Variants of a minibinder against an Actinomycetes cupin protein

The binder covers a strand and neighbouring loops on its target, an (S)-ureidoglycine aminohydrolase cupin domain-containing protein from Actinomycetes. All structures described here, and every gain, loss or tie, are computed rather than measured.

Target sequence: MERGDGTTSSRRLLSADLLSGMPSLPPAAPGEESETLTTALTEFKGVQIGVWDIAPGVATDTEVDEVFLVLAGKGRVAFEDGSSLELRPGVLVGLVAGDRTTWSIDEPLRKVYFA

Starting binder, 94 residues: QILRTSPPKKIEIEGKRGEVTALYVVDGRLTYLKRKFSPDLSRDRFVAKLQRFARSVGEPAGMADTDFELVEDSDDRVVFRNADGDELTFRLEQ

Here is the predicted structure of the unmutated complex.
């Protein structure tokens, strides 16, 4: 069954496949931080939903309240308290606003986020 | 009709010391590309790295020519242009 709509706000399909079509971001050179690409998908009941891609390399960030699920890639995220989490497809993480993080990415990584 | 002649694209990108974020719309979705740079870079090295980053900005924005030339380097902005006339303006806060 096909559903035609004439407005972008009424479309039900947010993405046909988040597991493919990752951007080709160049790997970071030594001493440089990784490029990141964020694509907003929608807002649902005040929660922003989107996709974040990061190139291999290292990046730092100050976080917002967020839950994310890793869809592809390999790496680690480290926190100020010295703890760290392995990142691989299927990993689900909660971040707290103000967390200062260091991302160490071995393979191009994609996450879907809810913030 | 699949293809249309369009005017050159002009994208303004906001940045501050050590961090640049390009914000634009791709297929109706808000997209931004972010990169941090070492705070110890000389201006010349920073501008050279911005020229490389322009490639990553231009491609998703639909700029077919990613060979950008520096056309302005001032205290608060750096501007690149390609042969198609597309421009990327990095507005830099202090």
């Amino acid at each position: 069954m096909e559903r035609g709509d004439g407005t972008t706000s009424s479309r039900r399909l947010l993405s046909a496949d988040l597991l493919s079509g990752m951007p080709s971001l160049p790997p970071a050179a030594p001493g440089e931080e990784s490029e990141t690409l964020t694509t907003a998908l929608t807002e649902f009941k005040g929660v922003q939903i989107g996709v974040w891609d990061i190139a291999p390399g290292v990046a730092t960030d100050t976080e917002v309240d967020e839950v994310f699920l890793v869809l592809a890639g390999k790496g680690r995220v480290a926190f100020e308290d010295g703890s760290s989490l392995e990142l691989r497809p299927g990993v689900l993480v909660g971040l707290v606003a103000g967390d200062r993080t260091t991302w160490s990415i071995d393979e191009p990584l994609r996450k879907v986020y809810f913030a | 009709q699949i293809l249309r002649t369009s005017p050159p694209k002009k994208i303004e990108i906001e940045g501050k010391r050590g961090e640049v974020t390009a914000l634009y719309v791709v297929d109706g979705r808000l997209t931004y590309l972010k990169r941090k740079f070492s705070p110890d870079l000389s201006r010349d090295r920073f501008v050279a790295k911005l020229q490389r980053f322009a490639r990553s900005v231009g491609e998703p924005a639909g700029m077919a020519d990613t060979d950008f030339e520096l056309v302005e380097d001032s205290d608060d902005r750096v501007v690149f242009r390609n042969a198609d006339g597309d421009e990327l303006t990095f507005r830099l806060e202090q």

The covered surface runs from an acidic loop bearing E32, E33 and E35 into the strand T36–L41, and includes L14. The binder's third strand pairs with this strand through backbone hydrogen bonds, while its first helix faces the acidic loop. Each mutant is made from, and compared with, the running best, initially the starting binder. All mutations are in the binder.

Mutant 1. R52K changes a helix residue that has no stable contact with the target. The predicted effect is neutral, and arginine stays. Lysine also forms no lasting contact and preserves the charge, which probably explains the tie.

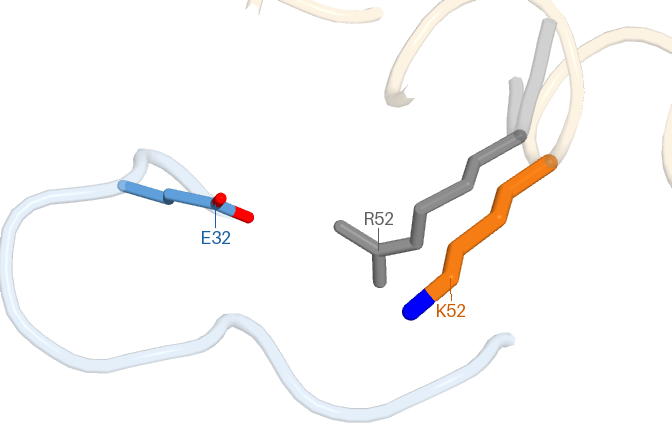
R52K beside target E32, with the old side chain gray, the new one orange and the target blue. Each close-up shows one of several predicted models, with close polar atoms joined by dashes; the discussion ignores those that don't recur across predictions.

Mutant 2. T31K replaces a strand threonine resting against target L37, and R45E reverses a helix charge with no steady partner. The mutant ranks better and becomes the running best. K31 lies against target T39 and hydrogen-bonds to it, while E45 remains unengaged. Lysine's reach is a plausible cause, although neither mutation is tested alone.

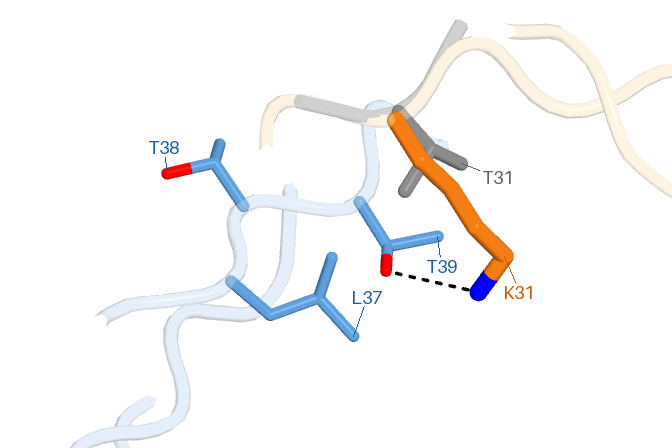
T31K with target L37, T38 and T39.

Mutant 3. R35H alters a strand arginine that forms salt bridges with target E32 and E35 and bonds to the E33 backbone. The modelled interface deteriorates, so arginine remains. Histidine hydrogen-bonds to both glutamates, and binder K36 gains a salt bridge to target E33. In this setting, these contacts apparently fall short of those made by the longer arginine.

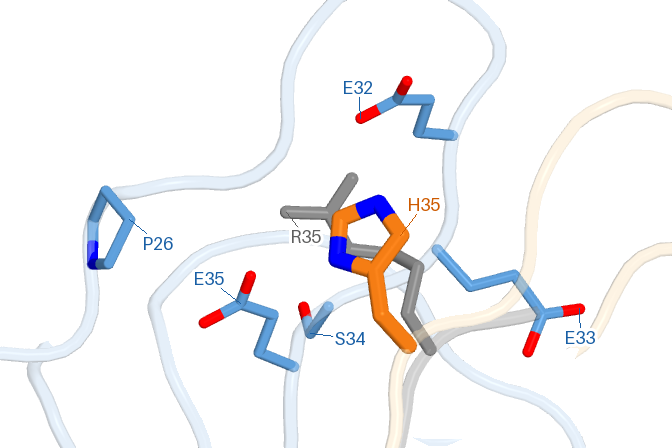
R35H with target P26 and E32–E35.

Mutant 4. K49R exchanges a helix lysine that touches target E32 and pairs with its charge. The predicted effect is strongly positive, and the mutation is carried forward. R49 retains those contacts and adds a hydrogen bond to the target P30 backbone. Binder R35 gains contacts with target P26 and E32, and binder L33 with target E35. Arginine's broad, hydrogen-donating tip may steady the whole loop.

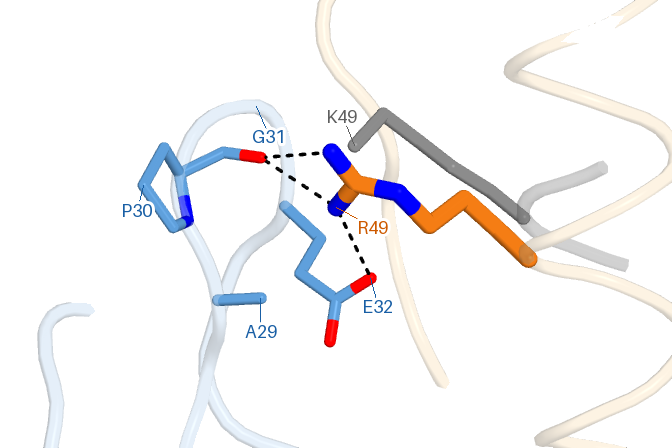
K49R beside target A29–E32.

Mutant 5. Y32E replaces a strand tyrosine that lies against target T38 and pairs with its backbone. This mutant ranks far worse and is dropped. The backbone bond survives, but the packing disappears, and binder R29 and R35 also lose contacts. The ring may help seat the strand in this version of the binder.

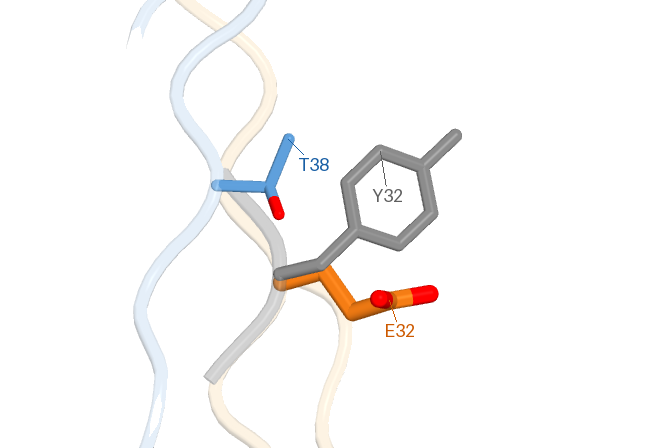
Y32E opposite target T38.

Mutant 6. L30I changes a strand residue whose backbone bonds to target A40. The ranking is essentially unchanged, and leucine is retained. Isoleucine makes the same bond, as expected of a contact that does not involve the side chain.

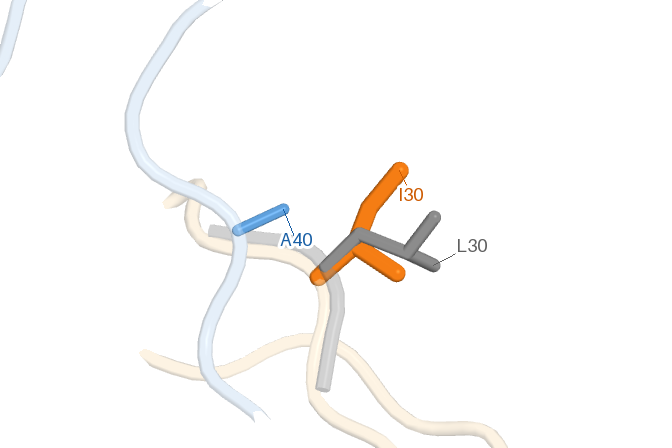
L30I opposite target A40.

Mutant 7. R29I removes a strand arginine contacting target L14, T39 and L41, while R49F removes the helix arginine holding target P30 and E32. The predicted effect is strongly negative, and both are discarded. No reliable binding arrangement emerges. Neither replacement side chain can donate hydrogen bonds, so both ends of the interface may loosen.

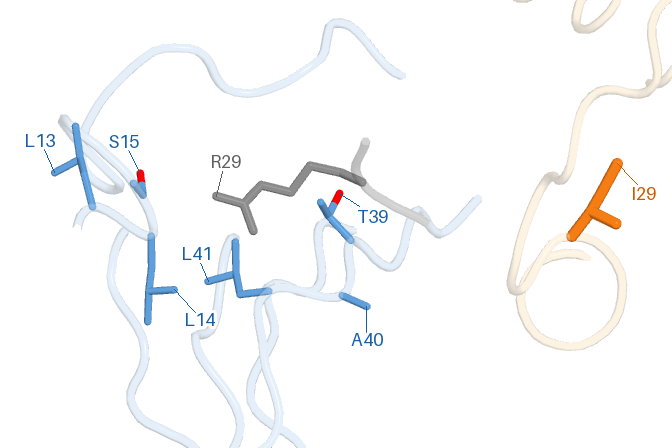
R29I, superimposed on the earlier design's pose, with target L13–S15 and T39–L41.

Mutant 8. L41M alters a binder loop leucine that only grazes target G31. The modelled interface is about as good as before, and the running best stands. Methionine sits more fully against the glycine, but this small contact seems to add little.

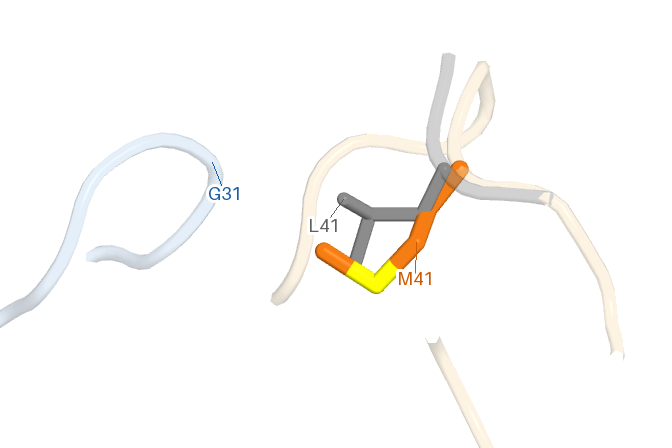
Binder L41M next to target G31.

Mutant 9. K31M replaces the lysine that lies across target L37 and T39 and hydrogen-bonds to T39. The modelled interface deteriorates sharply, and lysine stays. Methionine preserves the packing but loses the bond, and binder L33 and R35 shed contacts. Because the side chains are similar in length, lysine's charged, hydrogen-bonding tip appears to be what matters.

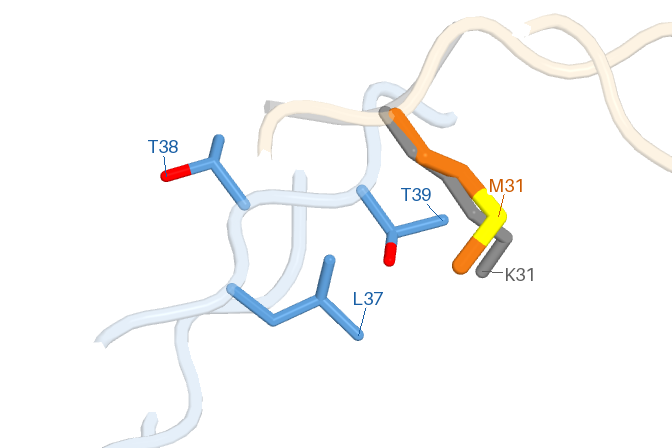
K31M with target L37, T38 and T39.

Mutant 10. L33V shortens a strand leucine touching target E35 and L37, and R35K replaces the arginine engaging target P26, E32, E33 and E35. The pair ranks worse and is set aside. Valine scarcely reaches the target, while lysine loses the bond to target P26 and the salt bridge to target E35. Reduced reach at either position could be responsible.

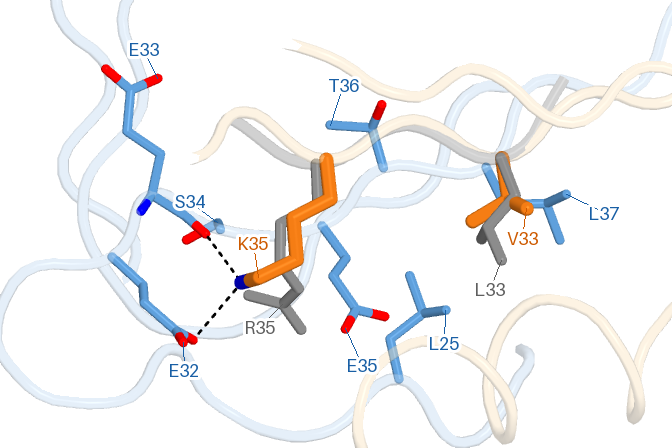
R35K and L33V with target L25 and E32–L37.

Mutant 11. Y32I puts isoleucine in place of the tyrosine lying against target T38. The predicted effect is negative, so tyrosine remains. Backbone pairing persists without the packing, and binder R29, L33 and R35 lose contacts. A hydrophobic, strand-favoring residue apparently cannot stand in for the ring here.

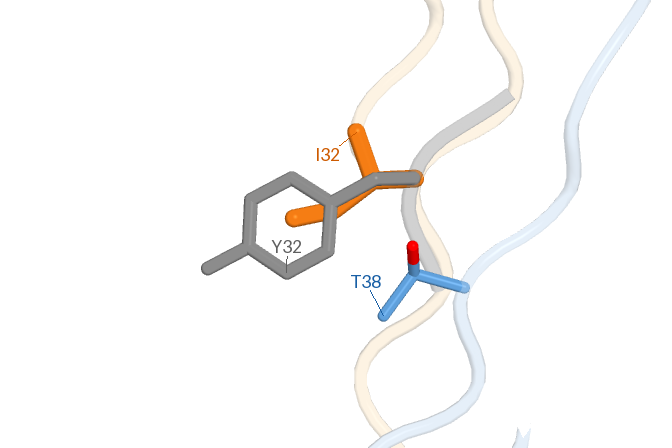
Y32I opposite target T38.

Mutant 12. R35P removes the strand arginine spanning the acidic loop, and R52D replaces a helix arginine that now forms a salt bridge with target E32. The mutant ranks far worse and is rejected. It cannot be placed on the target with confidence. Proline may distort the strand and aspartate may repel the loop, but their effects cannot be separated.

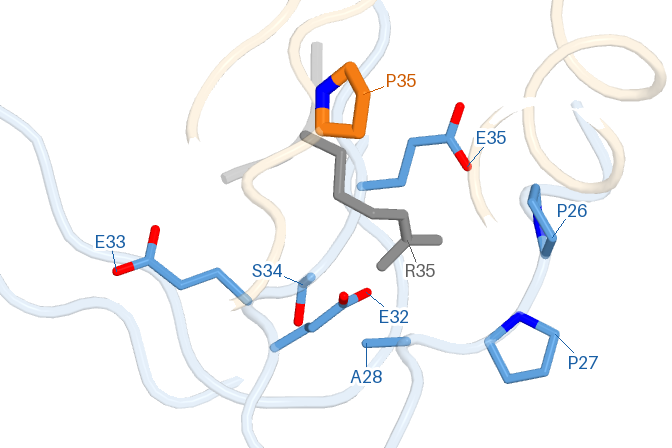
R35P with target P26–A28 and E32–E35.

Mutant 13. L33I swaps the leucine against target E35 and L37 for its isomer. The predicted effect is large and negative, and leucine is kept. Isoleucine touches the same residues, so its own contacts do not explain the drop. Binder R35, however, loses contacts with target P26, E32 and E33, suggesting that branching near the backbone disturbs this neighbour.

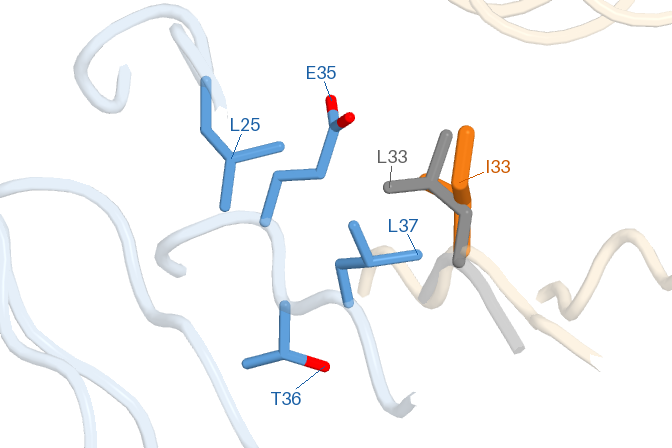
L33I with target L25 and E35–L37.

Mutant 14. P60Q replaces a proline in the first helix that has no persistent target contact. The modelled interface improves greatly, giving a new running best. Q60 settles against target L25. The gain could reflect this added contact, release of proline's constraint on the helix, or both.

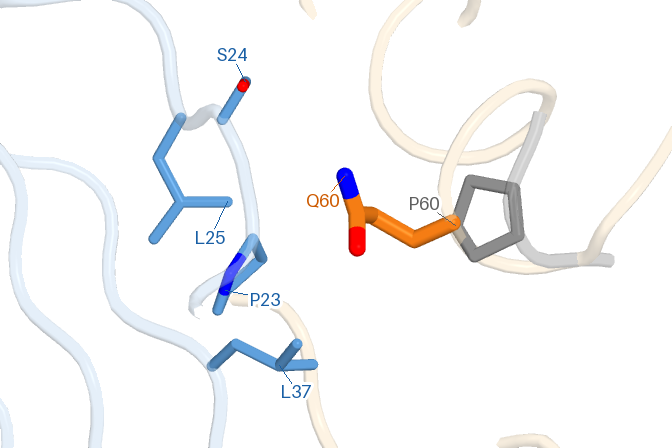
P60Q with target P23–L25 and L37.

Mutant 15. L33E puts a charge where leucine meets target E35 and L37, and K34T changes a residue paired with the target T36 backbone. The result ranks far worse, and neither is adopted. No dependable model of the complex results. Glutamate probably suits neither the acidic nor the hydrophobic neighbour, although threonine may contribute.

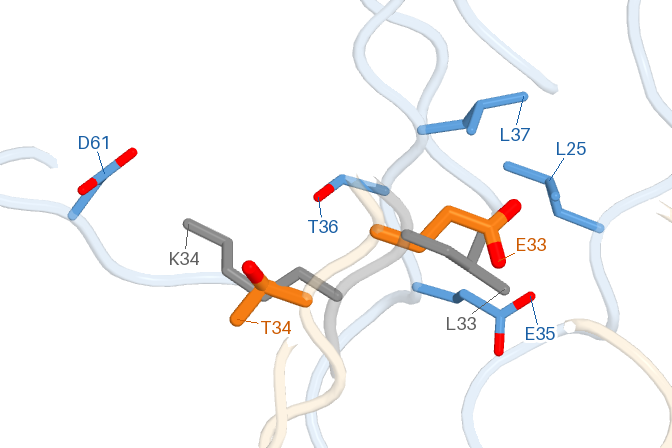
L33E and K34T, superimposed on the earlier design's pose, with target L25, E35–L37 and D61.

Mutant 16. Y32E again replaces the tyrosine against target T38, now in a binder carrying Q60. The predicted effect is neutral, and tyrosine is retained. As in mutant 5, the backbone bond remains and the packing goes, but this time no other contacts are lost. P60Q may make the interface less dependent on the ring.

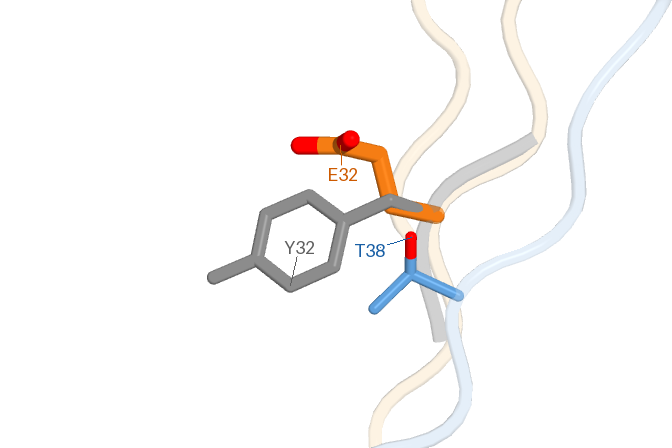
Y32E beside target T38.

Mutant 17. R35Q neutralizes the arginine bridging target E32 and E35, while Q60L replaces the glutamine against target L25. The mutant ranks about the same, leaving the running best in place. Q35 hydrogen-bonds to target E32 and the E33 backbone, and L60 meets target L37. Glutamine may be an adequate substitute, or leucine may offset the lost salt bridges.

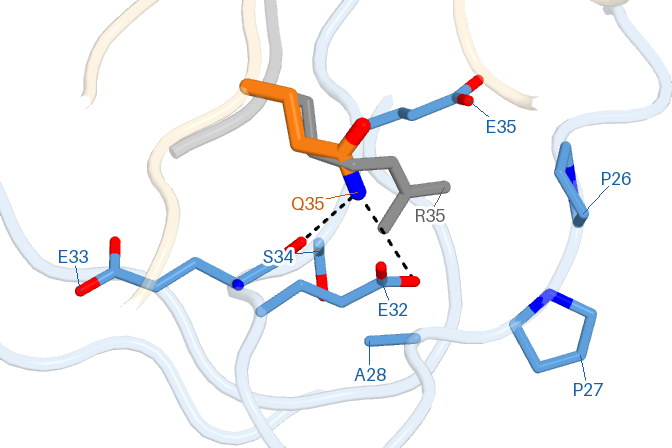
R35Q with target P26–A28 and E32–E35.

Mutant 18. R49T shortens the arginine holding target P30 and E32, and S56E replaces a helix serine hydrogen-bonded to target E35. The modelled interface deteriorates severely, and the pair is dropped. T49 hardly reaches target E32, while E56 presses against target P26 and E35, bringing like charges together. Lost bonds and repulsion probably outweigh a new salt bridge from binder K34 to target D61.

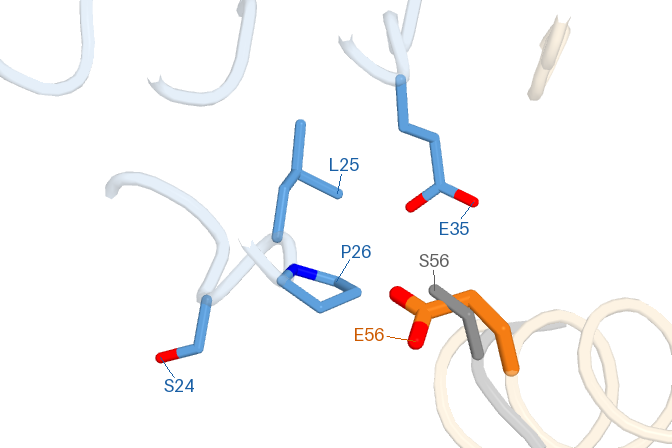
S56E with target S24–P26 and E35.

Mutant 19. R49F replaces the same partner of target P30 and E32, and D76E lengthens a loop residue with no stable target contact. The predicted effect is negative, and neither is kept. F49 only brushes target E32, binder residues 35–37 lose contacts, and E76 remains unengaged. Losing arginine's polar bonds is the likelier cause, though it is not isolated.

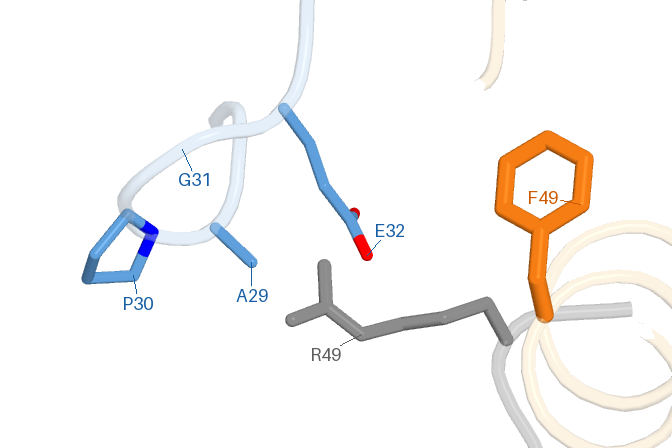
R49F beside target A29–E32.

The overall best is mutant 14, which carries T31K, R45E, K49R and P60Q. It ranks far better than the starting binder, and its interface is predicted with confidence.

Final binder: QILRTSPPKKIEIEGKRGEVTALYVVDGRLKYLKRKFSPDLSRDEFVARLQRFARSVGEQAGMADTDFELVEDSDDRVVFRNADGDELTFRLEQ

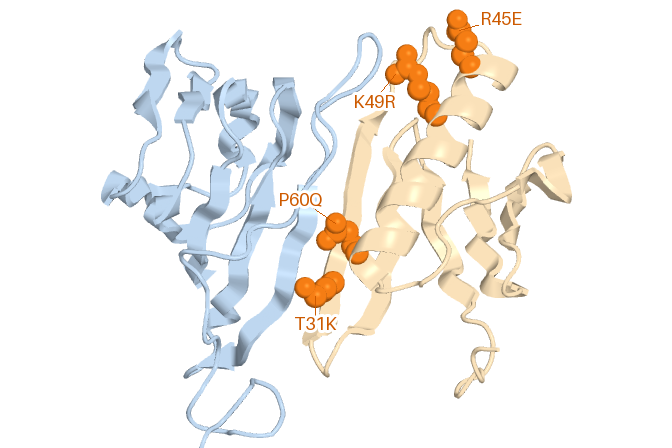
The final complex, with the target pale blue, the binder pale orange and side chains that differ from the start as orange spheres.

The predictions favor a binder strand whose positions 30, 32 and 34 pair with the backbone of target A40, T38 and T36. Along it, they prefer lysine at 31 to bond with target T39, and leucine at 33 to fit against target E35 and L37. Tyrosine is the safest choice at 32, although glutamate is tolerated once Q60 is present. Binder R29 bonds to the backbone of target L14 and L41, but its contribution is not tested alone.

At the acidic loop, the models favor long hydrogen-bond donors that reach both glutamates and backbone: arginine at 49 and at 35, where glutamine ties when accompanied by L60. On the helix, serine at 56 bonds to target E35, and glutamine is preferred to proline at 60, beside target L25. The predictions argue against methionine at 31, branching near the backbone at 33 and histidine at 35. Less certainly, because the evidence comes from paired mutations, they also disfavor short or nonpolar residues at 49, proline in the pairing strand and new negative charges facing the acidic loop.